# Mutational analysis of a minibinder against a Pseudomonas GFA family protein

The target is a GFA family protein from an unclassified Pseudomonas.

Target sequence: MEHTHYSGGCVCGSIRYEALGPAENAHTCSCKTCQRHTGSPTVVWVEFAQERVKWVGAGGAPSVFSTSDYSSRAFCPTCGSSIGAIDDEPTIALLIGGFDDNNGAELAPLYHSFEDIRPRWWCLTPLTP

Starting binder sequence: LSELLRWLISLLANYQQKLAESIAAVADARRRGGSRDAIRDRDQAEHRIRALRLKIENQKRRVAEEARRQ

Predicted complex (target, then binder):
Amino acid sequence: MEHTHYSGGCVCGSIRYEALGPAENAHTCSCKTCQRHTGSPTVVWVEFAQERVKWVGAGGAPSVFSTSDYSSRAFCPTCGSSIGAIDDEPTIALLIGGFDDNNGAELAPLYHSFEDIRPRWWCLTPLTP
Amino acid sequence: LSELLRWLISLLANYQQKLAESIAAVADARRRGGSRDAIRDRDQAEHRIRALRLKIENQKRRVAEEARRQ
């Protein structure tokens, strides 16, 4: 069975990745940590098994910063781009904004996380039944 | 799919226990003064529990879909 392949990276190109699907658990998050880490009122995450993500850029793997006992945020130390999140699970979450092509249907959020934390003027896309 | 669901439920239970312990630790620290670590632990457990509940609901949907294909 053939899986969808995603490529992406940071603004400056130092961090680049190749991620082989399946892309799982697509969801938004509006928690305060996600907002501060990215500067956006809401972000979209998708998850891959860690062994299916390869760091192929000249900068190697991203730097990480522990935000809690269970979660770290991955970023480019050169340009500051937010790349992903690594929790106490065998997966890595990648921000879909880093993908070169993020139009795939499997990237559409299946649920909204911490939507009560978003700015009240910010509208989330309706989830299709 | 079912193995991941069971694992996520177990992980949720672990954080529910951590939350209970953190609530007790916050109460105890308030009696002595100073509780920043205990409050942080409580808040982190609550945050994780909220996220895990949503992921578990999504995984239940996937398990049900797979069962229908069989």

All structures, and all gains, losses and neutral effects described here, are computed rather than measured.

## The second helix and its neighbors

Trial 1 combines the binder mutations L8->A, L11->E and L54->F, and predicted binding is weaker than for the starting design. Originally, L54 on the second helix rests against target Y111 and S113, while L8 and L11 on the first graze target E89, with L11 also near target D88. The variant cannot be placed reliably. An acid beside these carboxylates or a bulky ring at position 54 could be responsible.

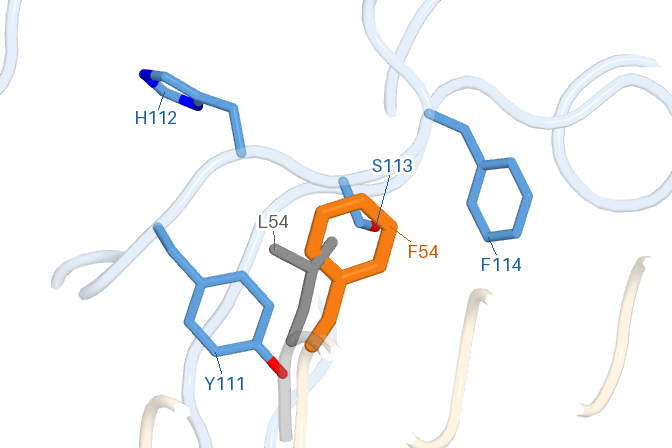
L54->F, with the old side chain in gray, the new one in orange, and target Y111, H112, S113 and F114 in blue. Only one of the repeated predictions is pictured each time, with dashes for its possible hydrogen bonds; only those that persist from model to model count as bonds in the text.

Trial 2 makes L54->P alone, leaving predicted affinity essentially unchanged. Proline keeps the contact with target Y111 but no longer reaches target S113. Although proline usually strains a helix, the model tolerates it here. The starting design is retained.

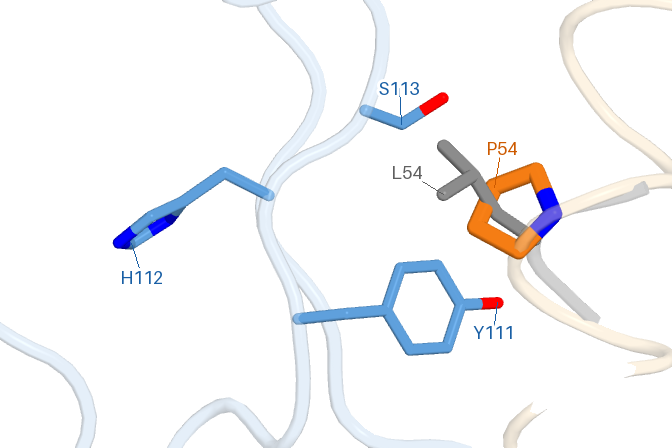
L54->P beside target Y111, H112 and S113.

In trial 3, D43->E scores level with the starting design and is not kept. Neither acid has a stable partner on the target. Elsewhere, binder R62 loses its packing and salt bridge with target E24, at no evident net cost.

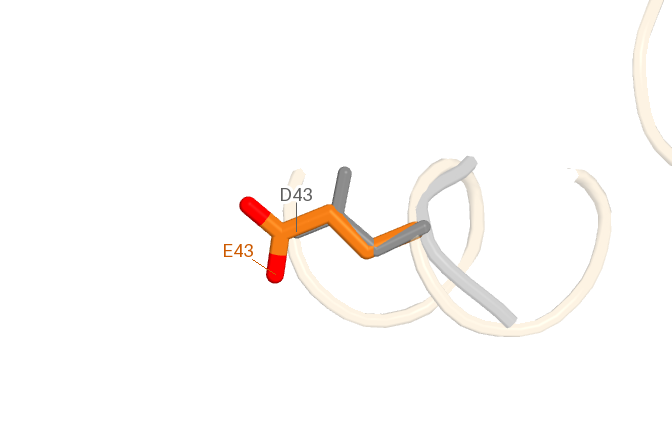
D43->E, with no target residue near enough to be drawn.

Trial 4 introduces Q44->D, with no appreciable effect on predicted binding. Aspartate still lies against target S68 but lacks the amide hydrogen bond to the backbone of target D69. That bond appears dispensable, although Q44 stays in place.

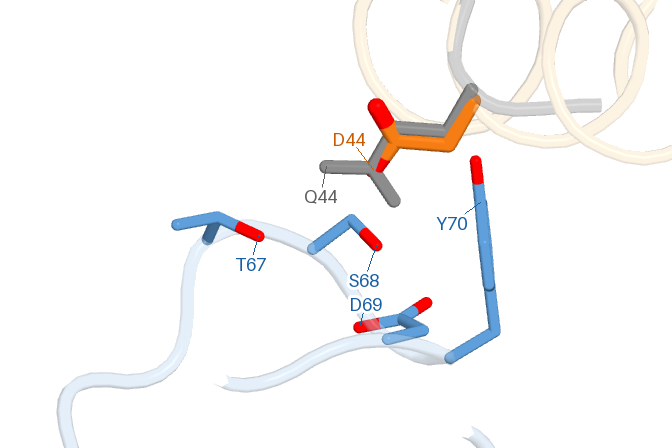
Q44->D beside target T67, S68, D69 and Y70.

Trial 5 joins L11->Q, A51->R and L54->F, which together are predicted to diminish binding. Binder A51 originally just brushes target F114, and no dependable model shows where the much longer arginine would go. Sharing L54->F with trial 1 casts suspicion on phenylalanine, but neither trial isolates it.

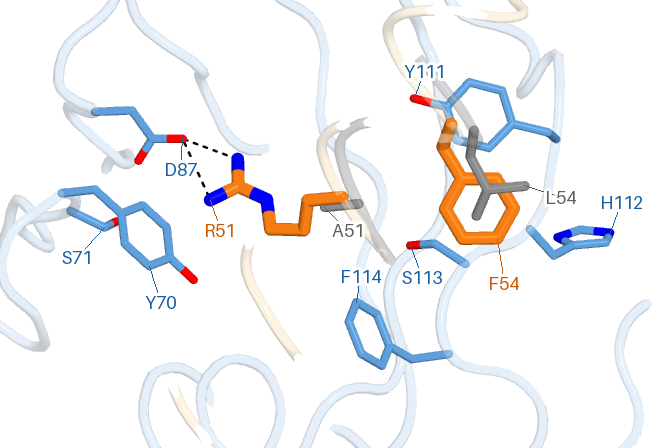
L54->F and A51->R among target residues including Y70, D87, Y111 and F114.

## Around target Y70 and the acidic loop

With Y15->K, R48->P and N58->S, trial 6 scores below the starting design. Before mutation, Y15 contacts target Y70 and hydrogen-bonds to target D88. R48 lies along the same tyrosine and forms salt bridges with target D87, D88 and E89, while N58 meets target L110 and Y111. The variant's position is uncertain, perhaps because several contacts are disturbed at once or because proline distorts this part of the helix.

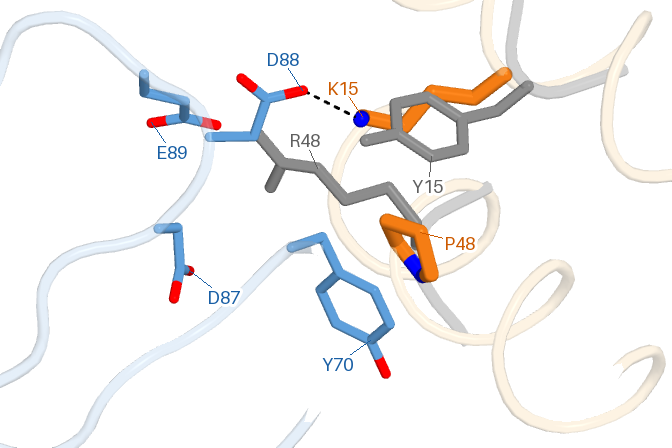
R48->P and Y15->K near target Y70, D87, D88 and E89.

Trial 7 tests R48->A, and predicted affinity is about the same. Alanine gives up the salt bridges but still touches target Y70, with the binder in a different orientation. The rearrangement may compensate for the lost charge, so arginine could still matter in the original pose. The mutation is not carried forward.

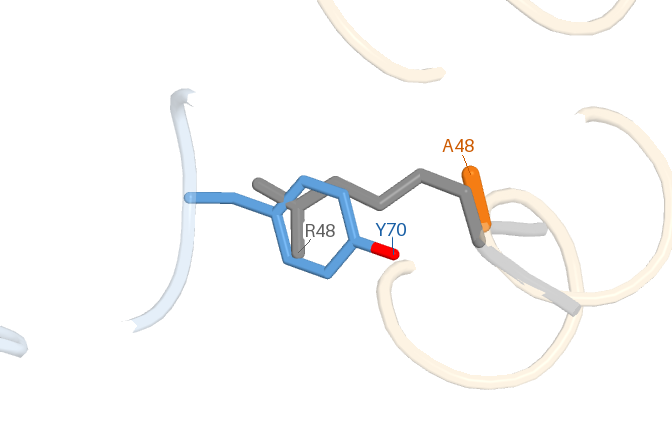
R48->A beside target Y70, with the old binder superimposed on the new pose.

For trial 8, L52->M, K55->Q and R61->H give much lower predicted affinity. L52 and R61 make only glancing contacts, with target E89 and L110 respectively, whereas K55 sits against target N25 and pairs with target E47 and E89. Removing the positive charge between these acids is the likeliest cause, although no reliable complex is available to support it.

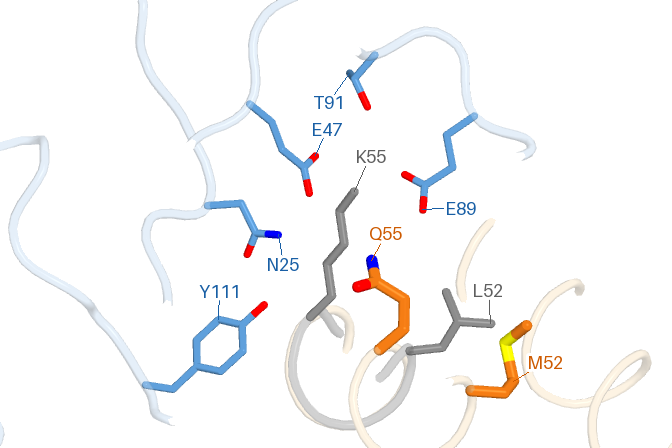
K55->Q and L52->M, overlaid on the earlier pose, near target N25, E47 and E89.

Trial 9 brings together Y15->F, A51->W and R61->G, and the combination is predicted to boost binding. Tryptophan packs against target D87 and F114. Lacking the hydroxyl, F15 loses the hydrogen bond to target D88 and settles against target E89, while glycine gives up the light contact with target L110.

The pose also shifts. Binder W7 trades target E89 for A49, L11 reaches target T91, K18 meets target D88, and R48 loses its salt bridges to target D87 and E89. The added packing may outweigh these losses, but no single mutation can be credited. This variant becomes the best design so far.

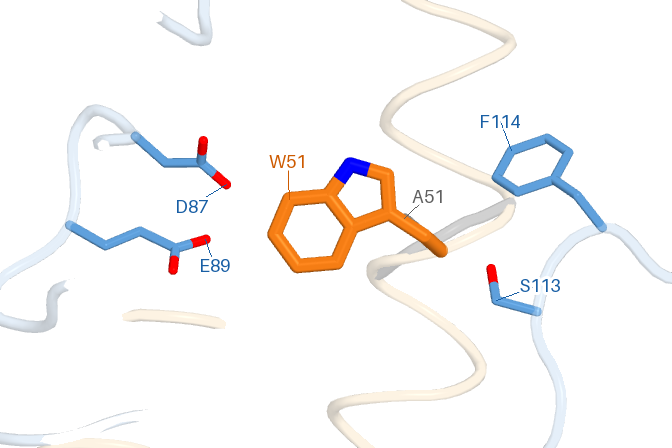
A51->W beside target D87, E89, S113 and F114.

## The charged face of the second helix

Trial 10 applies N14->R, A45->V and R50->Q and scores far below the best design so far. In that design, N14 touches target P90, A45 touches target Y70, and R50 lies on target F114 while pairing with target D116. The variant has no well-defined placement. Glutamine cannot preserve the salt bridge, and the larger residues at positions 14 and 45 may crowd their neighbors.

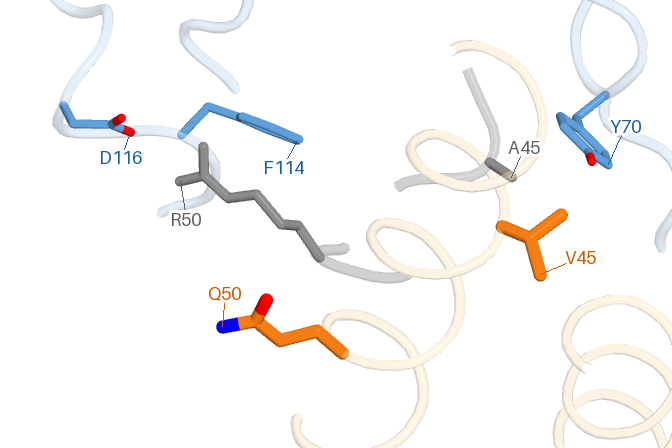
R50->Q and A45->V, overlaid on the earlier pose, with target Y70, F114 and D116.

In trial 11, R48->I, W51->D and K55->E make predicted binding far weaker. They remove the positive partners of target D88, E47 and E89, along with the ring against target D87 and F114. No trustworthy pose emerges, but repulsion is plausible, since the new carboxylates would face an already acidic surface.

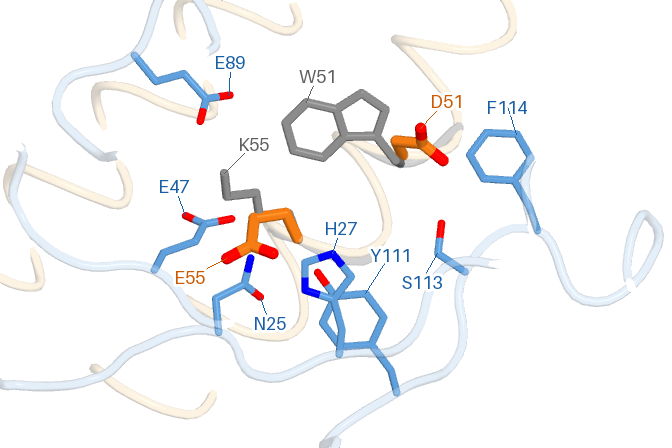
K55->E and W51->D, overlaid on the earlier pose, among target residues including N25, E47, E89 and F114.

Trial 12, comprising Q44->N, A45->E and R50->L, is greatly inferior by the score. It shortens the amide that reaches the backbone of target D69, puts an acid where alanine meets target Y70, and removes the charge paired with target D116. The bound arrangement is unresolved. As in trial 10, loss of R50 accompanies a large drop, which suggests a role without establishing one.

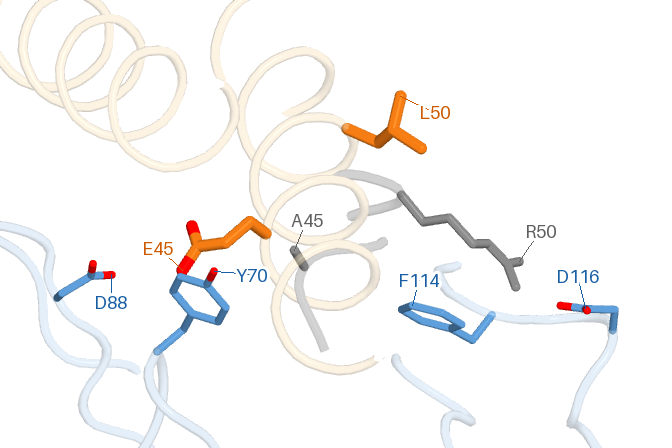
R50->L and A45->E, overlaid on the earlier pose, with target Y70, D88, F114 and D116.

## Along the target loops bearing L110 and E89

Trial 13 makes the reversion G61->R, and predicted affinity is higher. Glycine has no persistent target contact, and arginine only skims target L110, so contacts explain little. Arginine may help by favoring a helix more than glycine does, or by adding positive charge toward an acidic target. The mutation is kept.

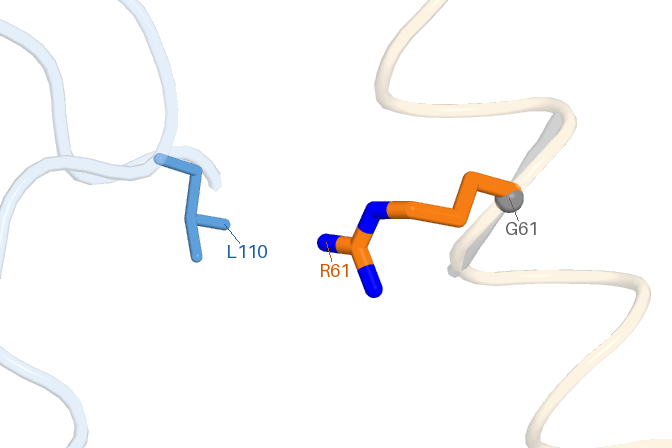
G61->R beside target L110.

Trial 14 adds F15->Y, R42->L and L54->P, and the result scores above the best design so far. Tyrosine packs against target E89 as phenylalanine did, neither residue at position 42 engages the target steadily, and proline again keeps target Y111 while releasing S113. Binder W51 gains a contact with target Y70 as binder A45 loses its own. These changes do not identify the source of the gain, and all three mutations are carried forward.

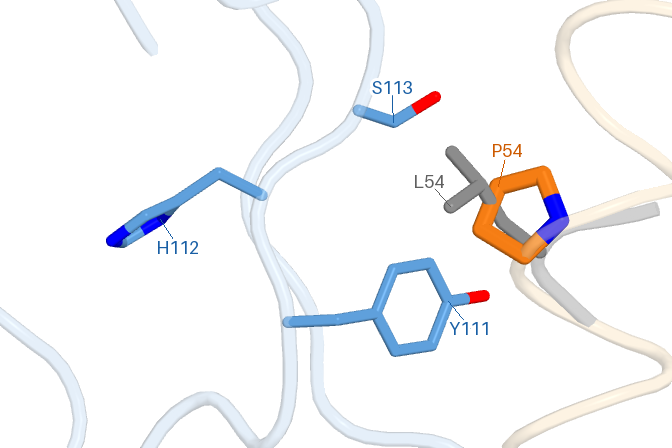
L54->P next to target Y111, H112 and S113.

With Y15->H in trial 15, predicted binding is weaker. Histidine maintains the packing against target E89 and adds a hydrogen bond to it. Binder K18 also bonds to the backbone of target D88, and W51 reaches target E89. However, N14 leaves target P90, and both Q44 and W51 leave target Y70. The new contacts apparently fail to repay the lost packing, and Y15 stays.

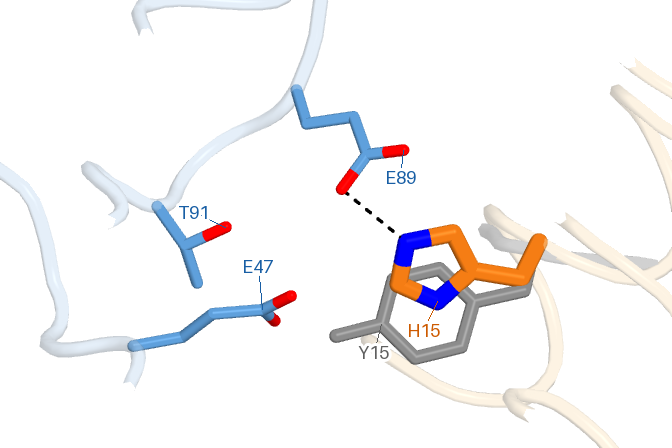
Y15->H near target E47, E89 and T91.

Trial 16, the reversion W51->A, is superior by the score and becomes the best design so far. Alanine retains the contact with target F114 while giving up those with target Y70 and D87. The indole may carry a steric cost or shield target D87 from water. Although tryptophan arrived in a favorable combination, this isolated comparison favors alanine in the present background.

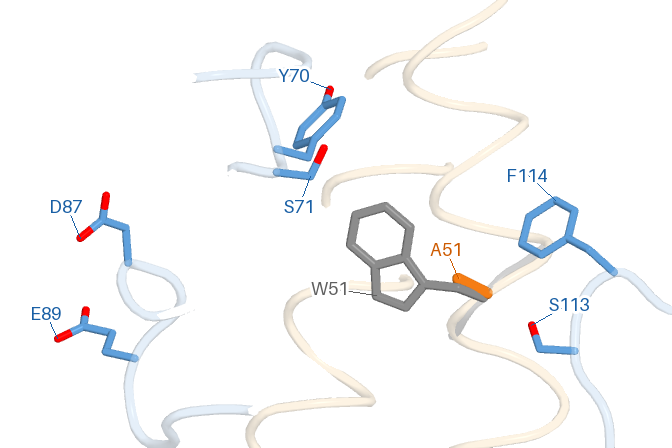
W51->A among target residues including Y70, D87, E89 and F114.

## The amino-terminal end of the first helix

Trial 17 introduces L4->H, which is predicted to diminish binding sharply. Leucine rests against target M1, whereas histidine contacts target P22 and hydrogen-bonds to target E24. Further along the helix, N14 bonds to the backbone of target E89, and Y15 and K18 meet target D88. Meanwhile, L11 separates from target P90 and T91, and N14 from target P90. As in trial 15, added hydrogen bonds seem a poor exchange for packing, and the mutation is discarded.

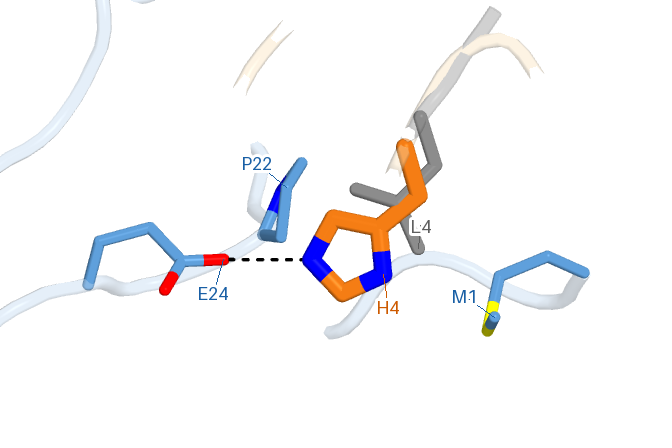
L4->H near target M1, P22 and E24.

## The interface as a whole

The best design overall comes from trial 16 and scores far above the start, with a confidently modelled interface. Because every mutation from trial 9 has reverted, it differs from the start only by R42->L and L54->P. Proline alone is neutral in trial 2, which points to L42 or to the pair together. L42 has no stable target contact, so its effect is presumably indirect.

Final binder sequence: LSELLRWLISLLANYQQKLAESIAAVADARRRGGSRDAIRDLDQAEHRIRALRPKIENQKRRVAEEARRQ

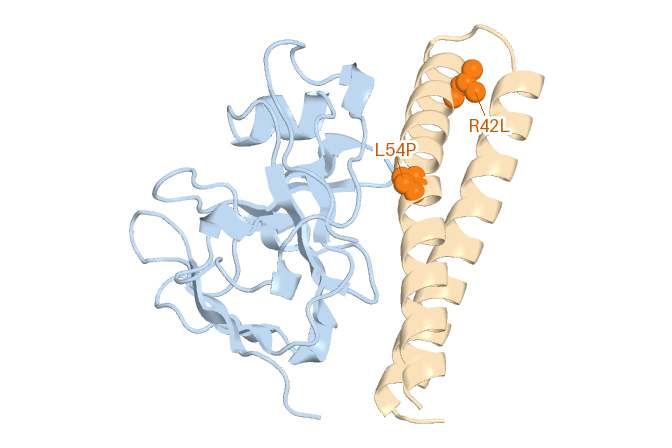
The final complex, with the target in pale blue, the binder in pale orange and the side chains that differ from the start as orange spheres.

The predictions favor a binder that combines close packing with positive charges facing the target's acids. On the first helix, hydrophobic L4 meets target M1, while W7 and L11 cover target P90 and T91, with N14 also against that proline. Tyrosine is preferred to histidine at position 15 and, in the final model, hydrogen-bonds to target N25 and E47.

On the second helix, small A45 and A51 fit against target Y70 and F114 respectively. Q44 and R48 add packing on target Y70, H47 on target F114, and compact P54 and polar N58 on target Y111. Across both helices, basic K18, R40, R50, K55 and R62 pair with target D88, D69, D116, E47 and E24, in that order.

Single mutations argue against histidine at binder positions 4 and 15, tryptophan at 51 and glycine at 61. With less certainty, because the evidence comes from combined mutations, the predictions also disfavor phenylalanine at 54, removal of the charge at R50 or K55, and new acids facing the target's D87 to E89 stretch.